# Reading a nanobody interface with DivK, mutant by mutant

The starting design is a nanobody that sits against a helical patch of DivK, a two-component cell cycle response regulator from the Patescibacteria group. All three of its binding loops, CDR1 to CDR3, reach the target.

Target sequence: MKKLLVVDDNEAAADGLVRLLNALGWETSALYAGKDVLEHVRADEPDLIFIDIGMPDMSGHDVIVGLRAHGFTFPAVALTGYGQVEDKEKALAAGFNAHLTKPAGMDEFKAVLAELL

Starting nanobody: ELQLVESGGGLVQAGGSLTVSCAASGDTGTILAMGWSRQAPGKERELVAEISFDGSTNYADTVKGRFTISRDNAKNTLYLQMNSLKPEDTAMYYCAADDVSKPPKYSHWGQGTQVTVSG

The predicted pose of the binder on its target:
């Protein structure tokens, strides 16, 4: 079974996305801090990661740069908050494969997962 | 923003049938399930039927075999067909949504529609 990881410092948002992805048939888990991601991924590598960009302590860009620098190649999707602008070229350069603007629903998540997995 | 509007309530005699409906509009992409709750005078609200986005259904024992929940995904409309109605089915019926963006489960619902079963 393919495994998904969600990283978002907003625990309610992370847990909500986990529920949505699990309902779509995925095995999904959450982390609530960017600093915990590398250790987690080393112990239990996901097939795809969703990372909230706007985390205050460690940006989602820093998280994915770190993962790519450690040799991880699984697809990564950037999540940006309502009213935030994400430069797609910057996200690609950091190591993201796709980008979703919140709020996103089941159709948007289905589409990006079909594209990348 | 998600809006839920119930309609179709009314007065019906025991043994009769009634269909209530709930129109959902706004941000519906995060809804995993919808359901009907009811609250009779002096009682707590109880979930009587639910339907998940995959079409699976669940019913309270008190309504099994008499009530049928269905959903028209194209219209974002939820229905509850109530047959063989009894006086104890008298209640305000509320449409509820399991919206992952608004925890906890079924914390968001409409204004309700009154069903009164006489006789």
């Amino acid at each position: 079974m393919k495994k998904l990881l969600v990283v978002d410092d907003n625990e309610a948002a992370a847990d909500g996305l986990v529920r949505l992805l699990n309902a779509l048939g995925w095995e999904t888990s959450a982390l609530y801090a960017g600093k915990d991601v590398l250790e987690h991924v080393r112990a239990d590598e996901p097939d795809l990661i969703f990372i909230d960009i706007g985390m205050p302590d460690m940006s989602g860009h820093d998280v994915i740069v770190g993962l790519r620098a450690h040799g991880f190649t699984f697809p990564a999707v950037a999540l940006t908050g309502y009213g935030q602008v994400e430069d797609k070229e910057k996200a690609l350069a950091a190591g993201f494969n796709a980008h979703l603007t919140k709020p996103a629903g089941m159709d948007e998540f289905k589409a990006v997962l079909a594209e990348l997995l | 923003e998600l809006q839920l509007v119930e309609s179709g309530g009314g007065l019906v005699q025991a043994g009769g049938s009634l269909t209530v409906s709930c129109a959902a509009s706004g941000d519906t992409g995060t809804i995993l399930a919808m359901g009907w709750s009811r609250q009779a005078p002096g009682k707590e609200r109880e979930l009587v039927a639910e339907i998940s986005f995959d079409g699976s259904t669940n019913y309270a024992d008190t309504v099994k075999g008499r009530f049928t929940i269905s959903r028209d995904n194209a219209k974002n409309t939820l229905y509850l067909q109530m047959n063989s109605l009894k006086p104890e089915d008298t209640a305000m019926y509320y449409c509820a949504a399991d919206d992952v963006s608004k925890p906890p489960k079924y914390s968001h619902w409409g204004q309700g529609t009154q069903v009164t079963v006489s006789g």

Every structure and outcome here is a model's prediction, plausible but untested by experiment. Residues are numbered sequentially along each chain, without an antibody numbering scheme.

In CDR1, Gly29 makes a backbone-to-backbone hydrogen bond with target Met106, and Leu32 rests against target Arg19, Leu20, Ala23 and Met106. Phe53 in CDR2 covers target Ala23, Leu24 and Met106. In CDR3, Asp98 forms a salt bridge with target Arg19, while Val100 meets target Gly16, Arg19 and Leu20.

Each mutant is built on the best design so far, called the baseline, and compared with it. Replacements are always in the nanobody.

## p.Thr28Leu/p.Val100Ala

The p.Thr28Leu/p.Val100Ala mutant ranks about level with the start, which remains the baseline. Position 28 has no lasting target contact as either threonine or leucine. Alanine at 100 keeps target Leu20 but gives up Gly16 and Arg19, while binder Thr30 gains contact with that same leucine. The loss and gain may roughly cancel.

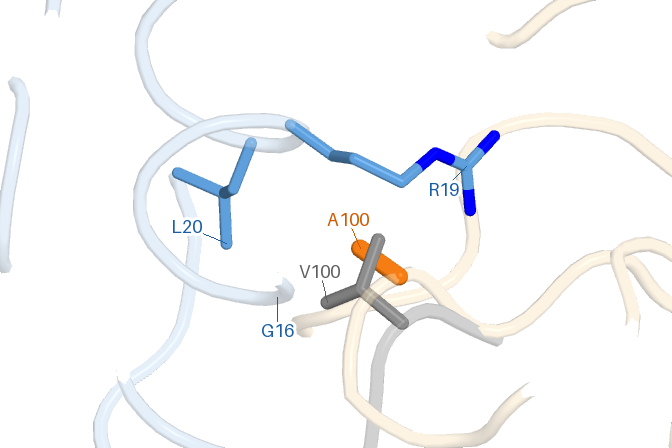
Close-up of p.Val100Ala, with the old side chain in gray, the new one in orange and target Gly16, Arg19 and Leu20 in blue. Dashes in these pictures mark polar contacts in a single prediction; the text goes by what most predictions agree on, which may be fewer bonds.

## p.Leu32Phe/p.Val100Lys

With p.Leu32Phe/p.Val100Lys, the design ranks worse. Both original side chains touch target Arg19 and Leu20, and the model cannot place the mutant reliably. A positive lysine near that arginine could be unfavorable, as could a rigid ring in leucine's space.

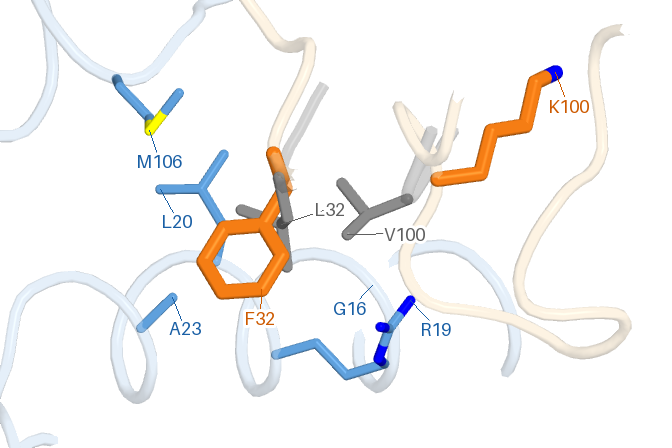
The p.Leu32Phe/p.Val100Lys mutant laid onto the baseline pose, near target Gly16, Arg19, Leu20, Ala23 and Met106.

## p.Gly29Met/p.Phe53Ile

The pair p.Gly29Met/p.Phe53Ile is inferior by the score, and its position on the target is uncertain. Glycine allows backbone shapes that other residues resist, so methionine may disturb the hydrogen bond to target Met106. Isoleucine also lacks the broad ring that covers target Ala23 and Leu24.

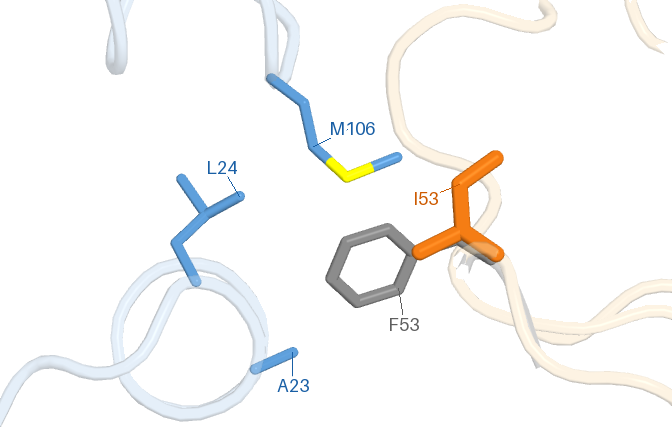
Replacement p.Phe53Ile overlaid on the baseline pose, with target Ala23, Leu24 and Met106.

## p.Leu32Trp/p.Val100Trp

Introducing p.Leu32Trp/p.Val100Trp is predicted to diminish binding. Leucine and valine both lie against target Arg19 and Leu20, and no dependable arrangement emerges with tryptophans in their place. The large rings plausibly need more room than this stretch of helix offers.

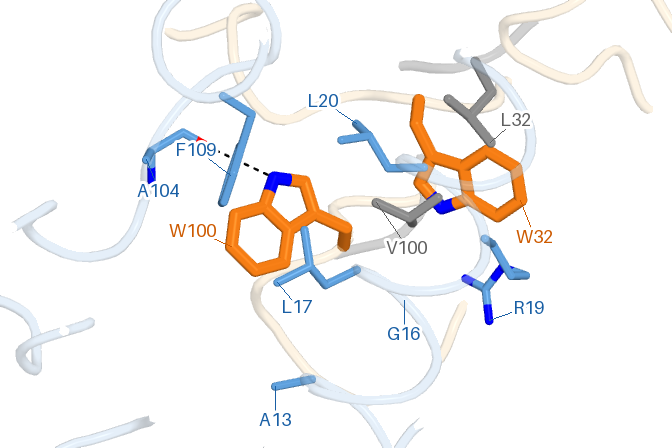
Replacements p.Leu32Trp/p.Val100Trp among target residues including Gly16, Leu17, Arg19 and Leu20.

## p.Gly29Arg/p.Leu32Val

The p.Gly29Arg/p.Leu32Val mutant ranks lower, with a placement too doubtful to read contacts from. Arginine may restrict the backbone where glycine bonds to target Met106. Valine, a carbon shorter than leucine, may fall short of the surface around target Leu20 and Ala23.

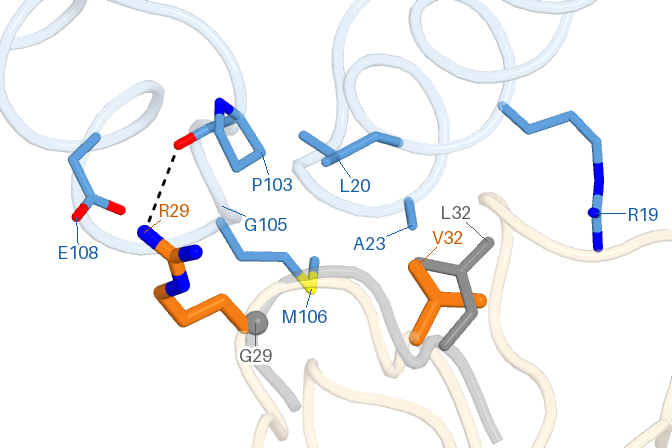
A view of p.Gly29Arg/p.Leu32Val with target residues including Arg19, Leu20, Ala23 and Met106.

## p.Leu32Ile/p.Phe53Met

Combining p.Leu32Ile/p.Phe53Met gives a design that ranks worse. The original residues share target Ala23 and Met106, but the mutant finds no convincing fit. Both replacements remain hydrophobic, which suggests that shape matters too: isoleucine branches closer to the backbone, and methionine trades a flat ring for a flexible chain.

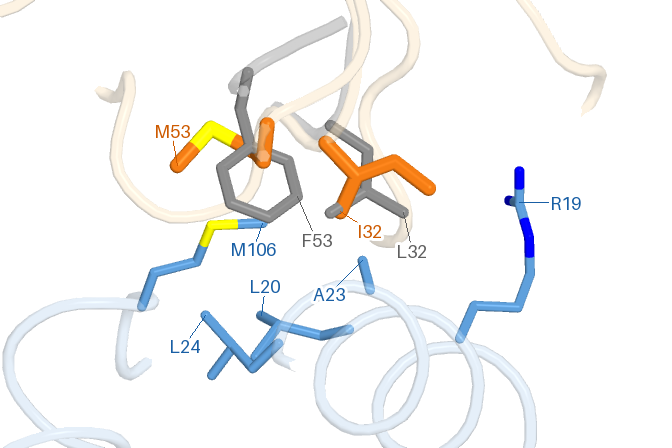
Replacements p.Leu32Ile/p.Phe53Met beside target Arg19, Leu20, Ala23, Leu24 and Met106.

## p.Thr28Leu/p.Ser101Phe

The p.Thr28Leu/p.Ser101Phe mutant ranks far better and becomes the baseline, with both replacements carried forward. Ser101 has no steady partner, whereas Phe101 lies against target Ala13, Gly16 and Leu17. Alanine and glycine leave a low spot on a helix, where a flat ring can approach closely and bury nonpolar surface.

Leu28 only grazes target Met106, where threonine makes no lasting contact. Phe101 is therefore the likelier source of the gain, especially as Leu28 brings no clear benefit when paired with Ala100, but neither replacement is tested alone.

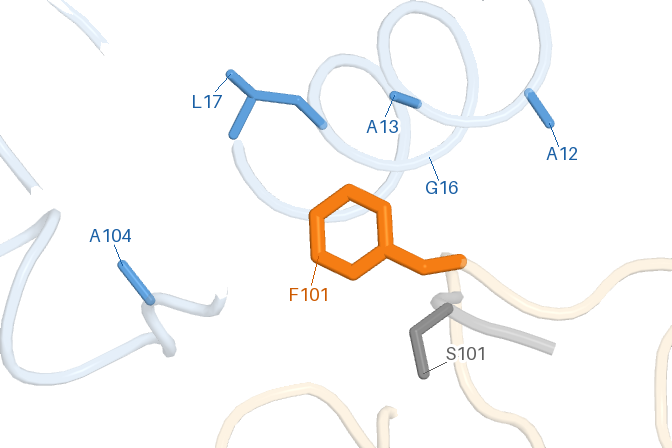
Replacement p.Ser101Phe with target Ala12, Ala13, Gly16, Leu17 and Ala104.

## p.Leu32Trp/p.Val100Tyr

Against the new baseline, p.Leu32Trp/p.Val100Tyr ranks far worse. In that baseline, Leu32 meets target Arg19, Ala23 and Met106, and Val100 meets target Gly16, Arg19 and Leu20. The mutant cannot be positioned with confidence. As with the double tryptophan, crowding is a reasonable guess, and having Phe101 does not overcome the problem.

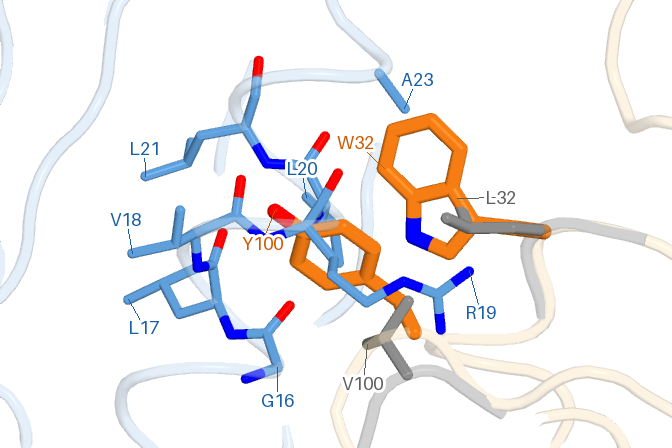
The p.Leu32Trp/p.Val100Tyr mutant laid onto the baseline pose, with target residues including Gly16, Arg19, Leu20 and Ala23.

## p.Leu28Thr/p.Phe53Tyr

The p.Leu28Thr/p.Phe53Tyr mutant is inferior by the score. Restoring threonine removes the faint touch on target Met106. Phe53 contacts target Ala23 and Met106 in this baseline, while tyrosine contacts Leu24 and Met106 and hydrogen-bonds to target Lys110.

An added hydrogen bond need not improve a design, since water competes for polar groups at a surface. The cost here could come from either replacement.

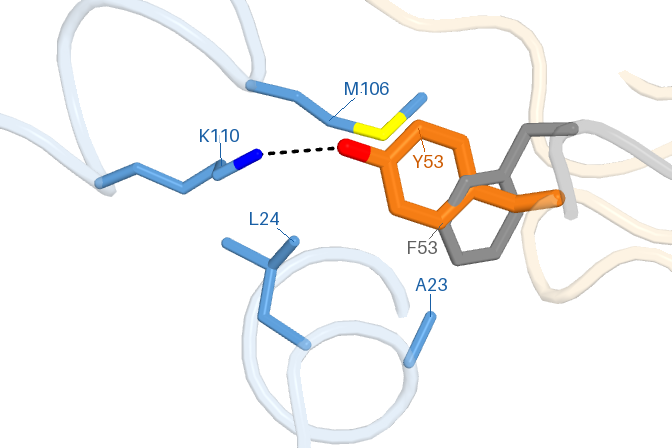
Replacement p.Phe53Tyr beside target Ala23, Leu24, Met106 and Lys110.

## p.Val100Leu/p.Pro103Asn

Making p.Val100Leu/p.Pro103Asn is predicted to diminish binding sharply, and leaves the complex poorly defined. Leucine may be too long for valine's place against target Gly16, Arg19 and Leu20. The binder's Pro103 has no stable target contact, but proline stiffens a backbone, so losing it could loosen CDR3.

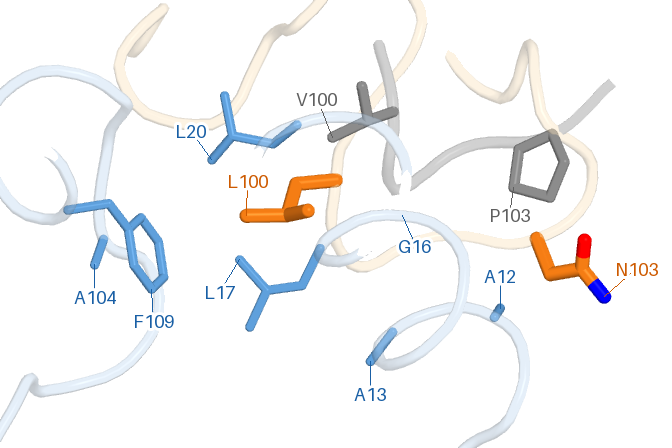
Replacements p.Val100Leu/p.Pro103Asn with target residues including Ala13, Gly16, Leu17 and Leu20.

## p.Thr30Phe/p.Phe101Leu

With p.Thr30Phe/p.Phe101Leu, the design ranks far lower and has no trustworthy placement. Thr30 lightly brushes target Leu20, Ala104 and Gly105, and a ring may not fit there. Leucine at 101 stays nonpolar but may cover target Ala13, Gly16 and Leu17 less well than flat phenylalanine.

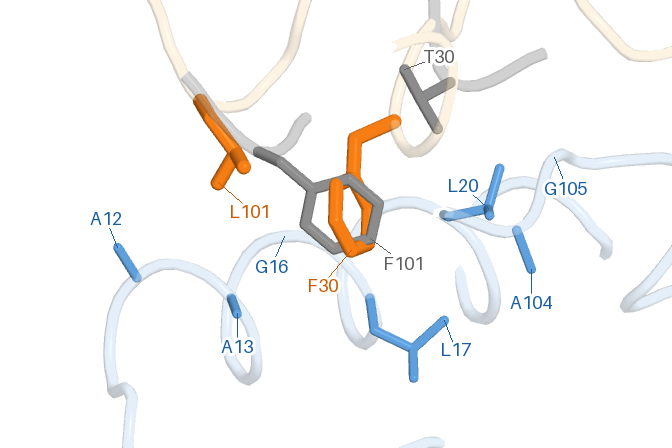
A view of p.Thr30Phe/p.Phe101Leu with target residues including Ala13, Gly16, Leu17, Leu20 and Ala104.

## p.Ile31Trp/p.Leu32Gln

The pair p.Ile31Trp/p.Leu32Gln ranks far worse, and the model is unsure where it sits. Glutamine puts a polar amide where leucine meets target Arg19, Ala23 and Met106, probably a poor match for a largely nonpolar contact. Tryptophan adds considerable bulk where Ile31 only skims target Met106.

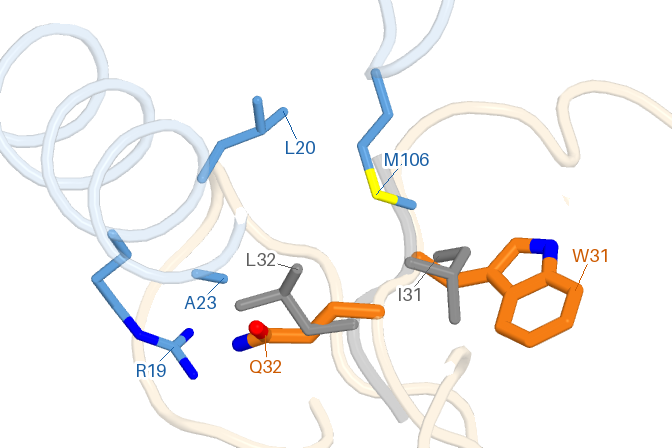
The p.Ile31Trp/p.Leu32Gln mutant overlaid on the baseline pose, near target Arg19, Leu20, Ala23 and Met106.

## p.Thr30Gln/p.Phe101Gln

By the score, p.Thr30Gln/p.Phe101Gln is far inferior. Position 30 goes from glancing contacts to resting on target Leu20 and hydrogen-bonding to the backbone of target Ala104. Gln101, however, leaves target Ala13, Gly16 and Leu17 and just reaches the target's Pro103. Binder Val100 also loses target Leu20. The lost nonpolar packing in CDR3 appears to outweigh anything gained in CDR1.

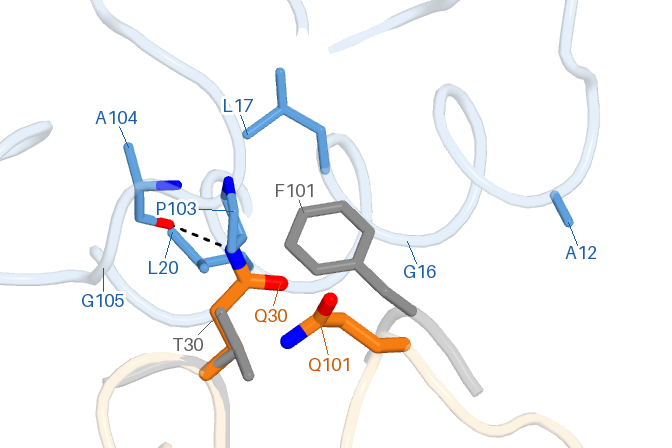
Replacements p.Thr30Gln/p.Phe101Gln with target residues including Gly16, Leu17, Leu20, Pro103 and Ala104.

## p.Ser52Thr/p.Val100Ala

The p.Ser52Thr/p.Val100Ala mutant ranks higher, and both replacements join the baseline. Neither serine nor threonine at 52 engages the target steadily. Ala100 keeps target Leu20 and lets go of Gly16 and Arg19, while binder Phe101 now reaches target Leu20 as well.

A smaller neighbor may let the ring settle more fully, which would fit the lack of benefit from the earlier Ala100 mutant, where position 101 is serine. An indirect contribution from Thr52 remains possible.

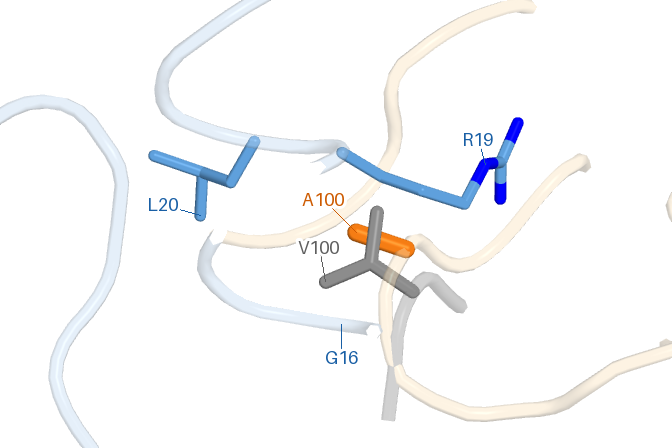
Replacement p.Val100Ala beside target Gly16, Arg19 and Leu20.

## p.Ile31Tyr/p.Phe53Met

Compared with the updated baseline, p.Ile31Tyr/p.Phe53Met ranks far lower, and its contacts cannot be assigned reliably. Methionine again replaces the ring that covers target Ala23, Leu24 and Met106, and an aromatic residue again replaces Ile31 at the edge of that methionine. Lost coverage, added bulk or both could be responsible.

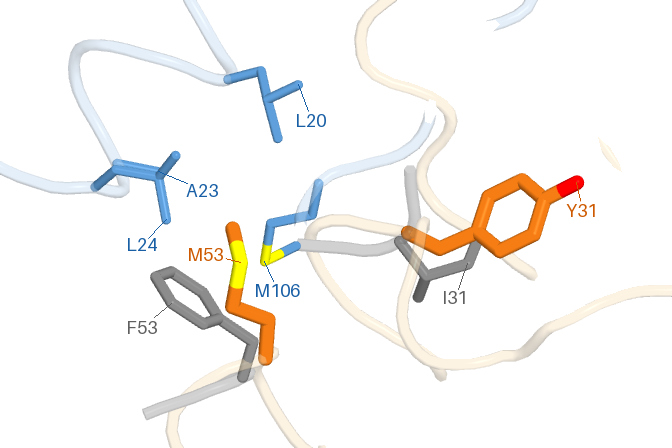
Replacements p.Ile31Tyr/p.Phe53Met with target Leu20, Ala23, Leu24 and Met106.

## p.Leu32Asp/p.Phe53Tyr

The p.Leu32Asp/p.Phe53Tyr pair is predicted to diminish binding greatly, and no credible arrangement emerges. Leu32 lies against target Arg19 and Ala23. Aspartate could in principle pair with the arginine, but binder Asp98 already does, and burying another charge is probably costly. Tyrosine, replacing the ring on target Ala23, Leu24 and Met106, may add to the penalty.

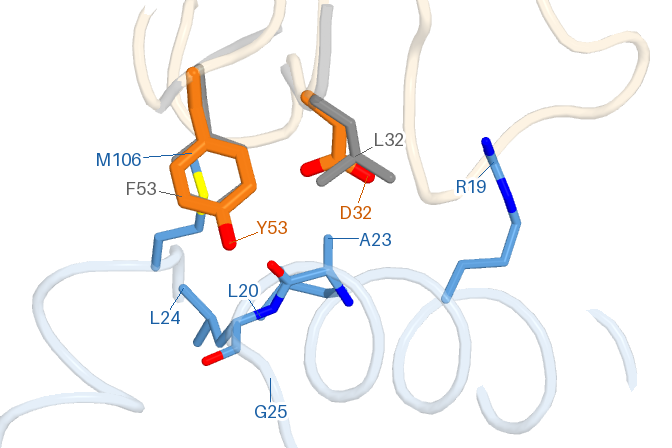
The p.Leu32Asp/p.Phe53Tyr mutant laid onto the baseline pose, with target residues including Arg19, Ala23, Leu24 and Met106.

## The resulting design

The best design overall carries p.Thr28Leu/p.Ser52Thr/p.Val100Ala/p.Ser101Phe. It ranks far better than the start, and its interface is predicted with moderate confidence.

Final nanobody: ELQLVESGGGLVQAGGSLTVSCAASGDLGTILAMGWSRQAPGKERELVAEITFDGSTNYADTVKGRFTISRDNAKNTLYLQMNSLKPEDTAMYYCAADDAFKPPKYSHWGQGTQVTVSG

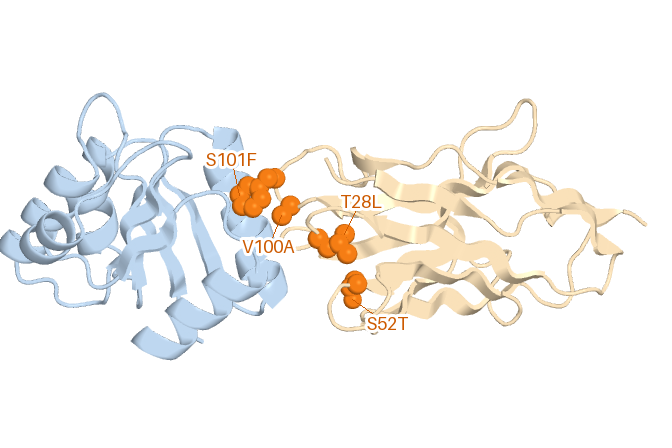
The whole final complex, with the target in pale blue, the binder in pale orange and side chains that differ from the start as orange spheres.

## What this target wants from a binder

The predictions favor closely fitted nonpolar side chains along the target helix from Ala13 to Leu24 and against nearby Met106. Because the replacements come in pairs, preferences at single positions are inferences.

In CDR3, the favored combination is a flat phenylalanine at 101, covering target Ala13, Gly16, Leu17 and Leu20, beside a small alanine at 100. Leucine at binder position 32 suits target Arg19 and Ala23, and phenylalanine at 53 suits target Ala23, Leu24 and Met106. Every mutant that alters 32 or 53 ranks lower, even with similar chemistry. The best design also keeps the backbone hydrogen bond from Gly29 to target Met106 and the salt bridge from Asp98 to target Arg19, although Asp98 is never varied.

In the binder, the predictions argue against side chains larger than valine at 100, aromatic bulk at 30 to 32, polar or charged residues at 32, and giving up Gly29 or the ring at 101. They also discourage trading nonpolar packing for an extra hydrogen bond.